Mutational analysis of a minibinder against a BsuPI domain-containing protein

The target was an intracellular proteinase inhibitor BsuPI domain-containing protein from Bacillaceae, possibly a single domain of it. Its site comprised a hydrophobic N-terminal helix, the following loop and short helix, and a largely polar face of β-strands. All structures and binding outcomes described here were predicted computationally, and none was measured experimentally.

Target sequence: MRIVLSVILFLFSFSFRGEASFGEQFQFSVSPVVGNEKVEFELLIINNEVSPMHFEFPSSQYYEITVTDETGQEVYRYSKGRFFLQALQTIRIDPHQTFRKVENWDYKLNGKRVPAGQYTVTATLLPRKLNDKPLSNQQTIVSKKKFTLP

Starting binder sequence: SEREIAIAIVLIFIAQAIEYIRKNKEKLANNQVILKRDEKELKEAEKDGGKAKKAQSLRNEIEVVKKYIPKAEKRIAQTKSELAASIALLKLLL

The binder met the site with two helices. Each variant was made from the template, the best design at that point. Target residues are identified as such, and all others belong to the binder.

Histidine in place of Phe13, in the first helix, was predicted to boost binding. Phenylalanine had rested against target Leu11 and Arg17, whereas histidine retained only Leu11. A smaller, more polar ring may suit the end of the target's hydrophobic helix, although the contacts offered no clear explanation. This variant became the template.

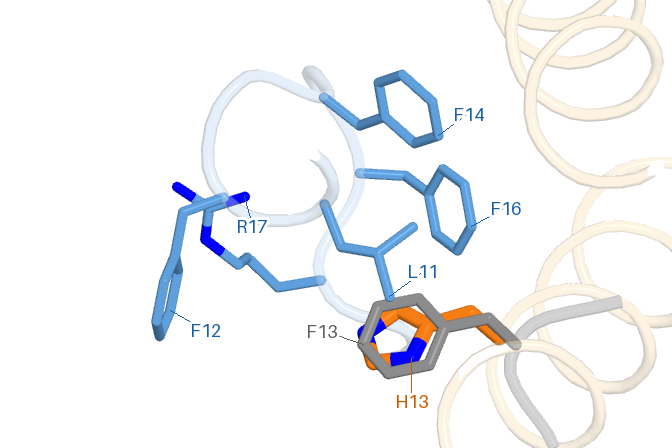
Histidine (orange) in place of Phe13 (gray), with target Leu11, Phe14, Phe16 and Arg17 in blue. Dashes in these pictures mark polar contacts in a single prediction; the text follows the consensus of the predictions, so the two can differ.

With leucine in place of Asn31, farther along that helix, the design was inferior by the score. Asparagine had hydrogen-bonded to target Gln27 and Asn48. Leucine, similar in size but nonpolar, merely lay against the latter, suggesting that these bonds mattered.

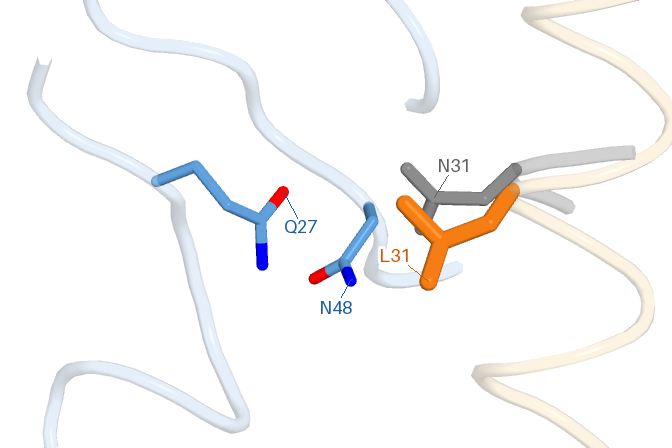
Leucine in place of Asn31, beside target Gln27 and Asn48.

Asparagine in place of Val64, in the second helix, left predicted binding about the same. Packing against target Gln27 and Ile46 was exchanged for a hydrogen bond to target Ser29, apparently an even trade. The template kept valine.

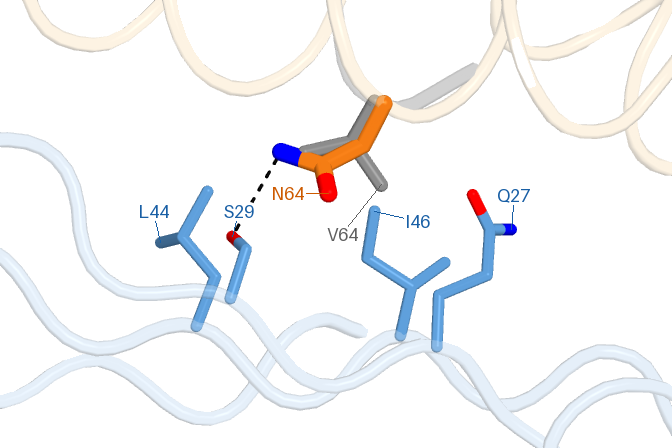
Asparagine in place of Val64, with target Gln27, Ser29 and Ile46.

Tryptophan in place of Gln56, also in the second helix, made little difference to the score and was not adopted. The large ring preserved the contact with target Val33 and reached target Glu42, but the added surface brought no evident benefit.

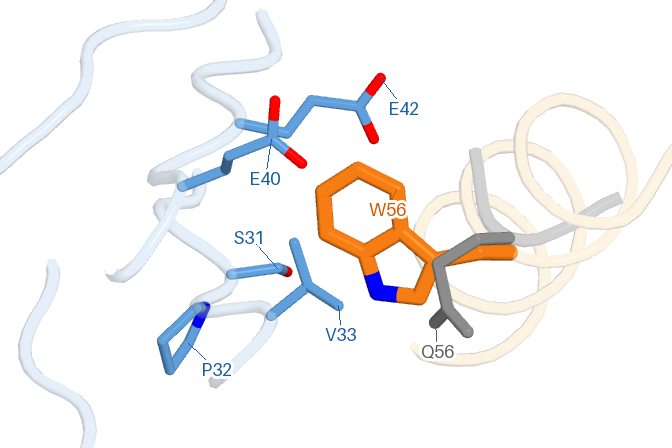
Tryptophan in place of Gln56, near target Val33 and Glu42.

A variant with arginine in place of Tyr20 and phenylalanine in place of Tyr68 was predicted to bind about as tightly as the template. Arginine gave up tyrosine's packing against target Phe16 and Glu24 and its hydrogen bond to the latter, while Phe68 still met target Gln27 and Asn48. Why the losses were tolerated was unclear, and both tyrosines stayed.

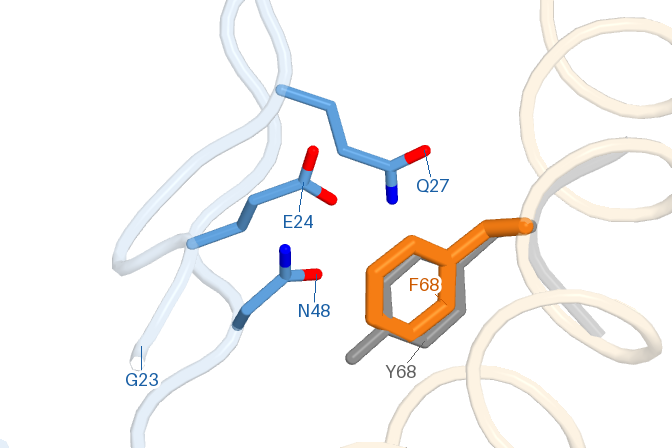
Phenylalanine in place of Tyr68, with target Gln27 and Asn48.

Valine in place of Ser57 was predicted to diminish binding sharply. From the second helix, the serine had hydrogen-bonded to Glu42 and Arg100 on the target's strands. Valine touched both without bonding, and nearby Glu61 lost its hydrogen bond to target Thr98. Covering charged groups with a branched, nonpolar side chain was probably costly.

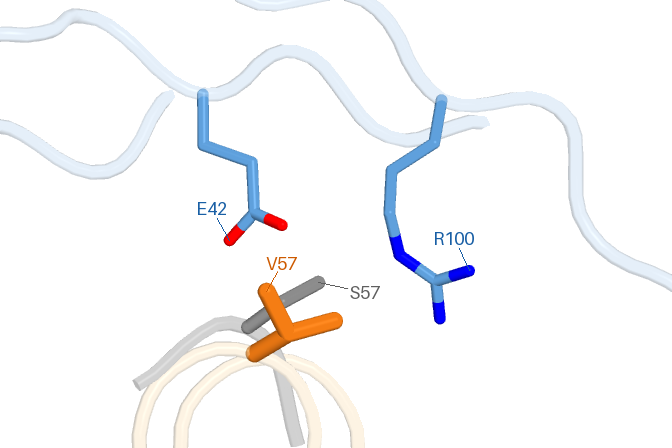
Valine in place of Ser57, beside target Glu42 and Arg100.

Glutamate in place of Lys53, one helical turn away, gave a variant predicted to bind more weakly. Lysine had formed a salt bridge with target Glu40, whereas glutamate found no stable partner, consistent with repulsion between like charges.

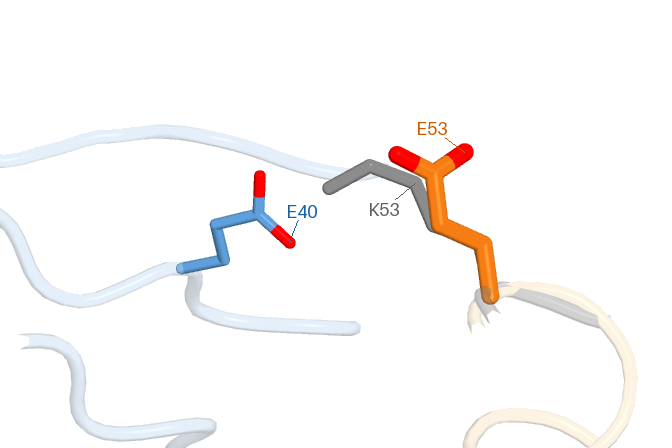
Glutamate in place of Lys53, with target Glu40.

Alanine in place of Gln16 together with isoleucine in place of Ala17 was superior by the score. Both first-helix positions contacted target Phe16 before and after the change. On the second helix, Glu82 gained a hydrogen bond to that residue's backbone, and Ala85 met target Phe14. The more hydrophobic pair may have fitted the target's aromatic loop better, although neither mutation was tested alone. Both entered the template.

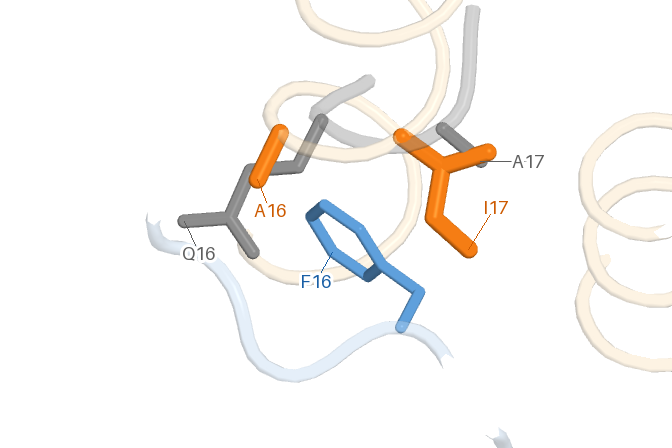
Alanine in place of Gln16 and isoleucine in place of Ala17, with target Phe16.

Alanine in place of Ile9 had no appreciable effect on predicted binding. This first-helix isoleucine had only grazed target Val4, Val7 and Leu11, and alanine just brushed the last of these, so there may have been little packing to lose. Isoleucine was retained.

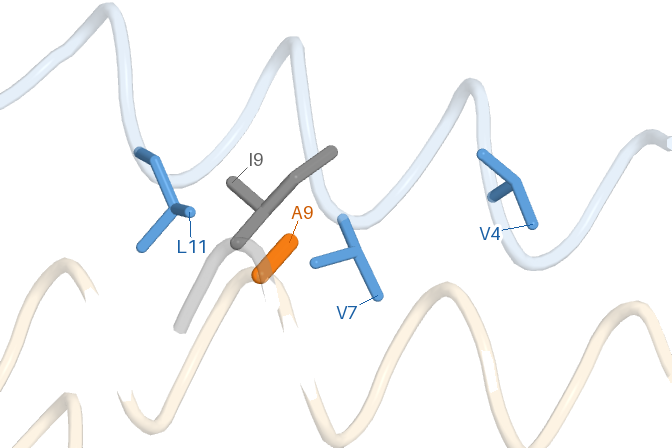
Alanine in place of Ile9, near target Val4, Val7 and Leu11.

With tyrosine in place of Val65 and methionine in place of Glu82, both in the second helix, the design was predicted to bind far more weakly. Tyrosine made fuller contact with target Ile46 than valine had. Methionine stayed against target Phe14 but lost glutamate's hydrogen bonds to the side chain of target Ser15 and the backbone of target Ser15 and Phe16. Releasing this loop was a plausible cause, but a penalty from the bulky tyrosine could not be excluded.

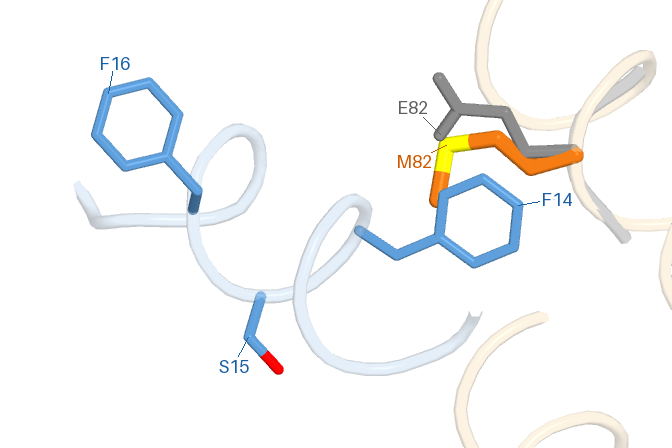
Methionine in place of Glu82, with target Phe14, Ser15 and Phe16.

Leucine in place of Glu2, combined with tyrosine in place of Arg75, was comparable to the template by the score and was not kept. At the binder's N-terminus, leucine still touched target Val4 but lost packing with target Met1 and Ile3 and hydrogen bonds to the backbone of target Arg2 and Ile3. In the second helix, tyrosine replaced a salt bridge to target Glu24 with packing and backbone hydrogen bonds at target Ala20 and Ser21.

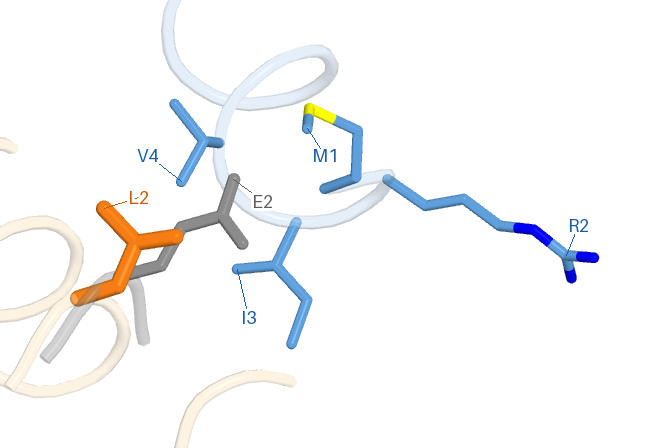
Leucine in place of Glu2, beside target Met1, Arg2, Ile3 and Val4.

On its own, tyrosine in place of Arg75 left predicted binding essentially unchanged. The ring now only skimmed target Ala20, and target Glu24 lost both its salt bridge and its contacts with Tyr20. Those interactions thus appeared dispensable, though arginine remained in the template.

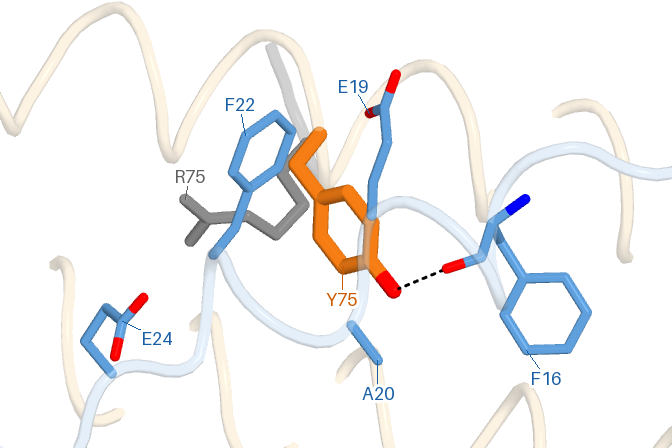
Tyrosine in place of Arg75, near target Ala20 and Glu24.

Valine in place of Glu2 was roughly neutral by the score and was set aside. Like leucine, it retained only the contact with target Val4, suggesting that glutamate's hydrogen bonds to the target's N-terminus added little.

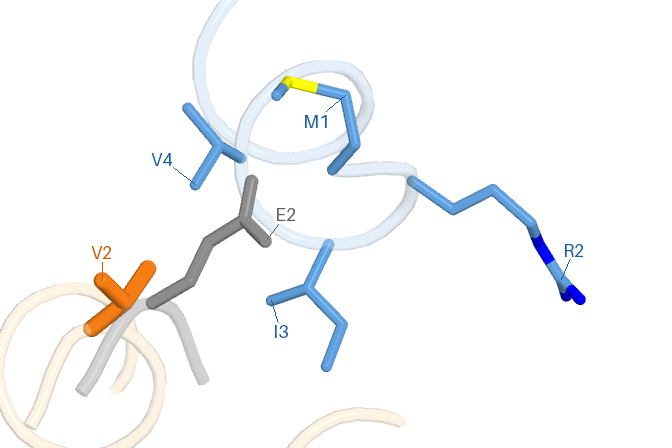
Valine in place of Glu2, with target Met1, Arg2, Ile3 and Val4.

Glutamine in place of Asn31 was predicted to diminish binding greatly. It still hydrogen-bonded to target Gln27 and Asn48, but Asn30 lost its bond to the backbone of target Asn48, and Arg75 its salt bridge. The extra methylene may have shifted the local fit. Taken with the leucine result, this implied a need for both the length and the polarity of asparagine.

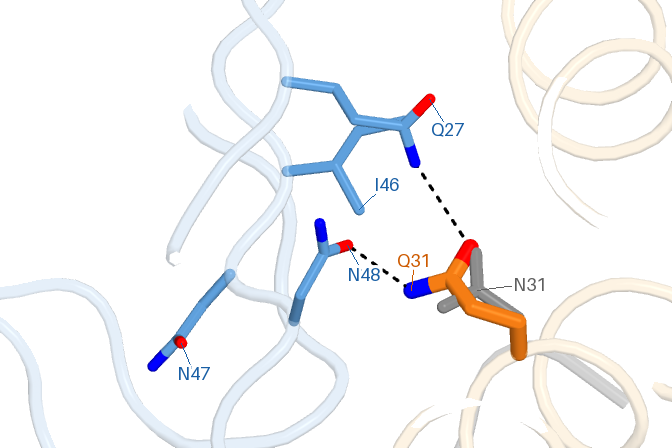
Glutamine in place of Asn31, beside target Gln27 and Asn48.

The variant with arginine in place of Lys27, in the first helix, was predicted to bind more tightly and became the template. Like lysine, arginine hydrogen-bonded to the backbone of target Glu24, lay against target Asn48 and formed a salt bridge with target Glu49. Elsewhere, Tyr20 reached target Ala20 and Arg75 bonded to the backbone of target Ser15. The broad guanidinium group may have bridged its partners with better geometry, but its contacts alone did not explain the gain.

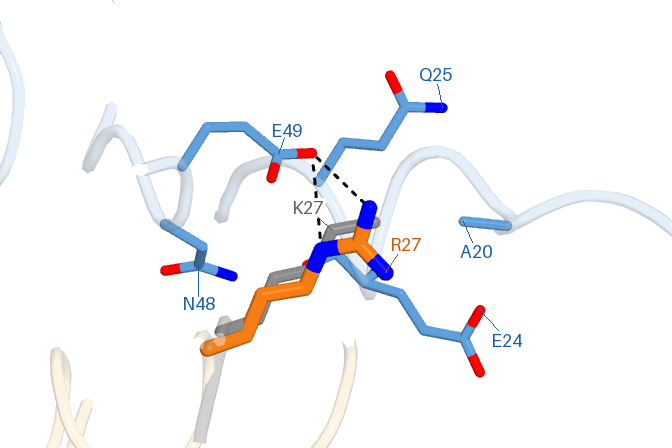
Arginine in place of Lys27, with target Glu24, Asn48 and Glu49.

Asparagine in place of Glu61 was far inferior by the score. The shorter, neutral side chain kept the hydrogen bond from the second helix to target Thr98, but lost the salt bridge with target Arg100 and packing against target Ile46 and Thr98. Glutamate's charge, its reach or both were probably needed.

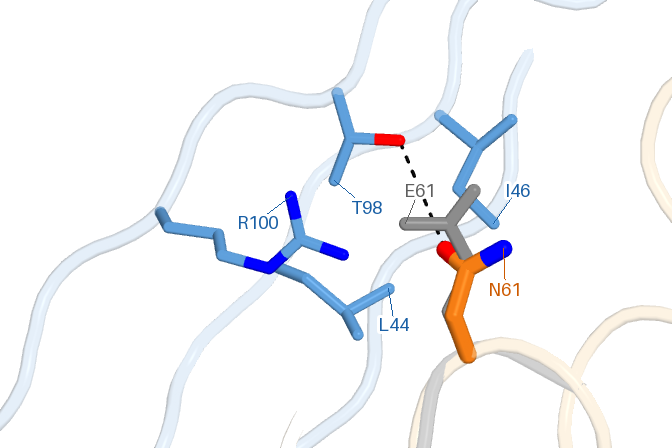
Asparagine in place of Glu61, near target Ile46, Thr98 and Arg100.

Phenylalanine in place of His13, paired with glutamate in place of Lys67, was predicted to bind much as the template did and was not adopted. Either ring at position 13 contacted target Leu11, Phe14 and Phe16, while position 67, in the second helix, had no lasting target contact in either form. Histidine's earlier advantage may have depended on its surroundings or been offset by the second mutation.

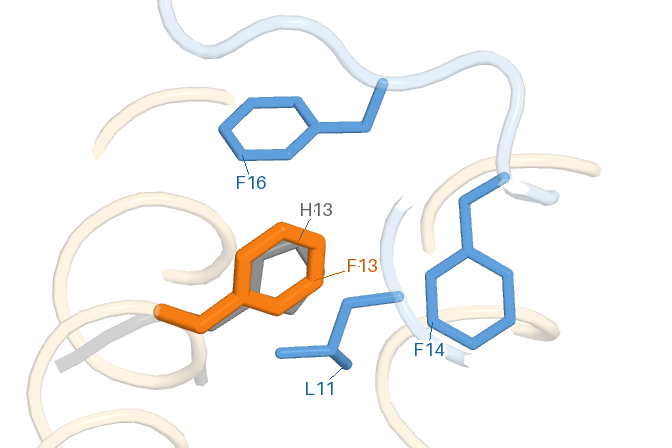
Phenylalanine in place of His13, with target Leu11, Phe14 and Phe16.

The best design overall carried histidine in place of Phe13, alanine in place of Gln16, isoleucine in place of Ala17 and arginine in place of Lys27. It was far superior to the starting design by the score, and its interface was modelled with confidence.

Final binder sequence: SEREIAIAIVLIHIAAIIEYIRKNKERLANNQVILKRDEKELKEAEKDGGKAKKAQSLRNEIEVVKKYIPKAEKRIAQTKSELAASIALLKLLL

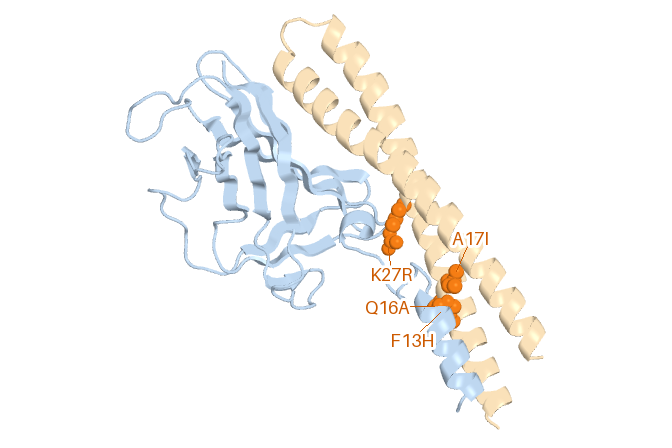
The final complex, with the target in pale blue, the binder in pale orange and side chains that differ from the start as orange spheres.

Against the target's strand face, the predictions favored closely matched polar side chains: a short amide at 31 for target Gln27 and Asn48, a positive charge at 53 for target Glu40, a small hydroxyl at 57 for target Glu42 and Arg100, and glutamate at 61 for target Thr98 and Arg100. Arginine was preferred at 27, beside target Glu49. Around target Phe14 and Phe16, they favored alanine and isoleucine as a pair at 16 and 17 and, less certainly, histidine at 13 and glutamate at 82. Positions 2, 9, 20, 56, 64, 67, 68 and 75 tolerated the changes tried. The predictions argued against making 31 or 57 hydrophobic, lengthening 31, reversing the charge at 53, placing a shorter neutral residue at 61, or combining tyrosine at 65 with methionine at 82.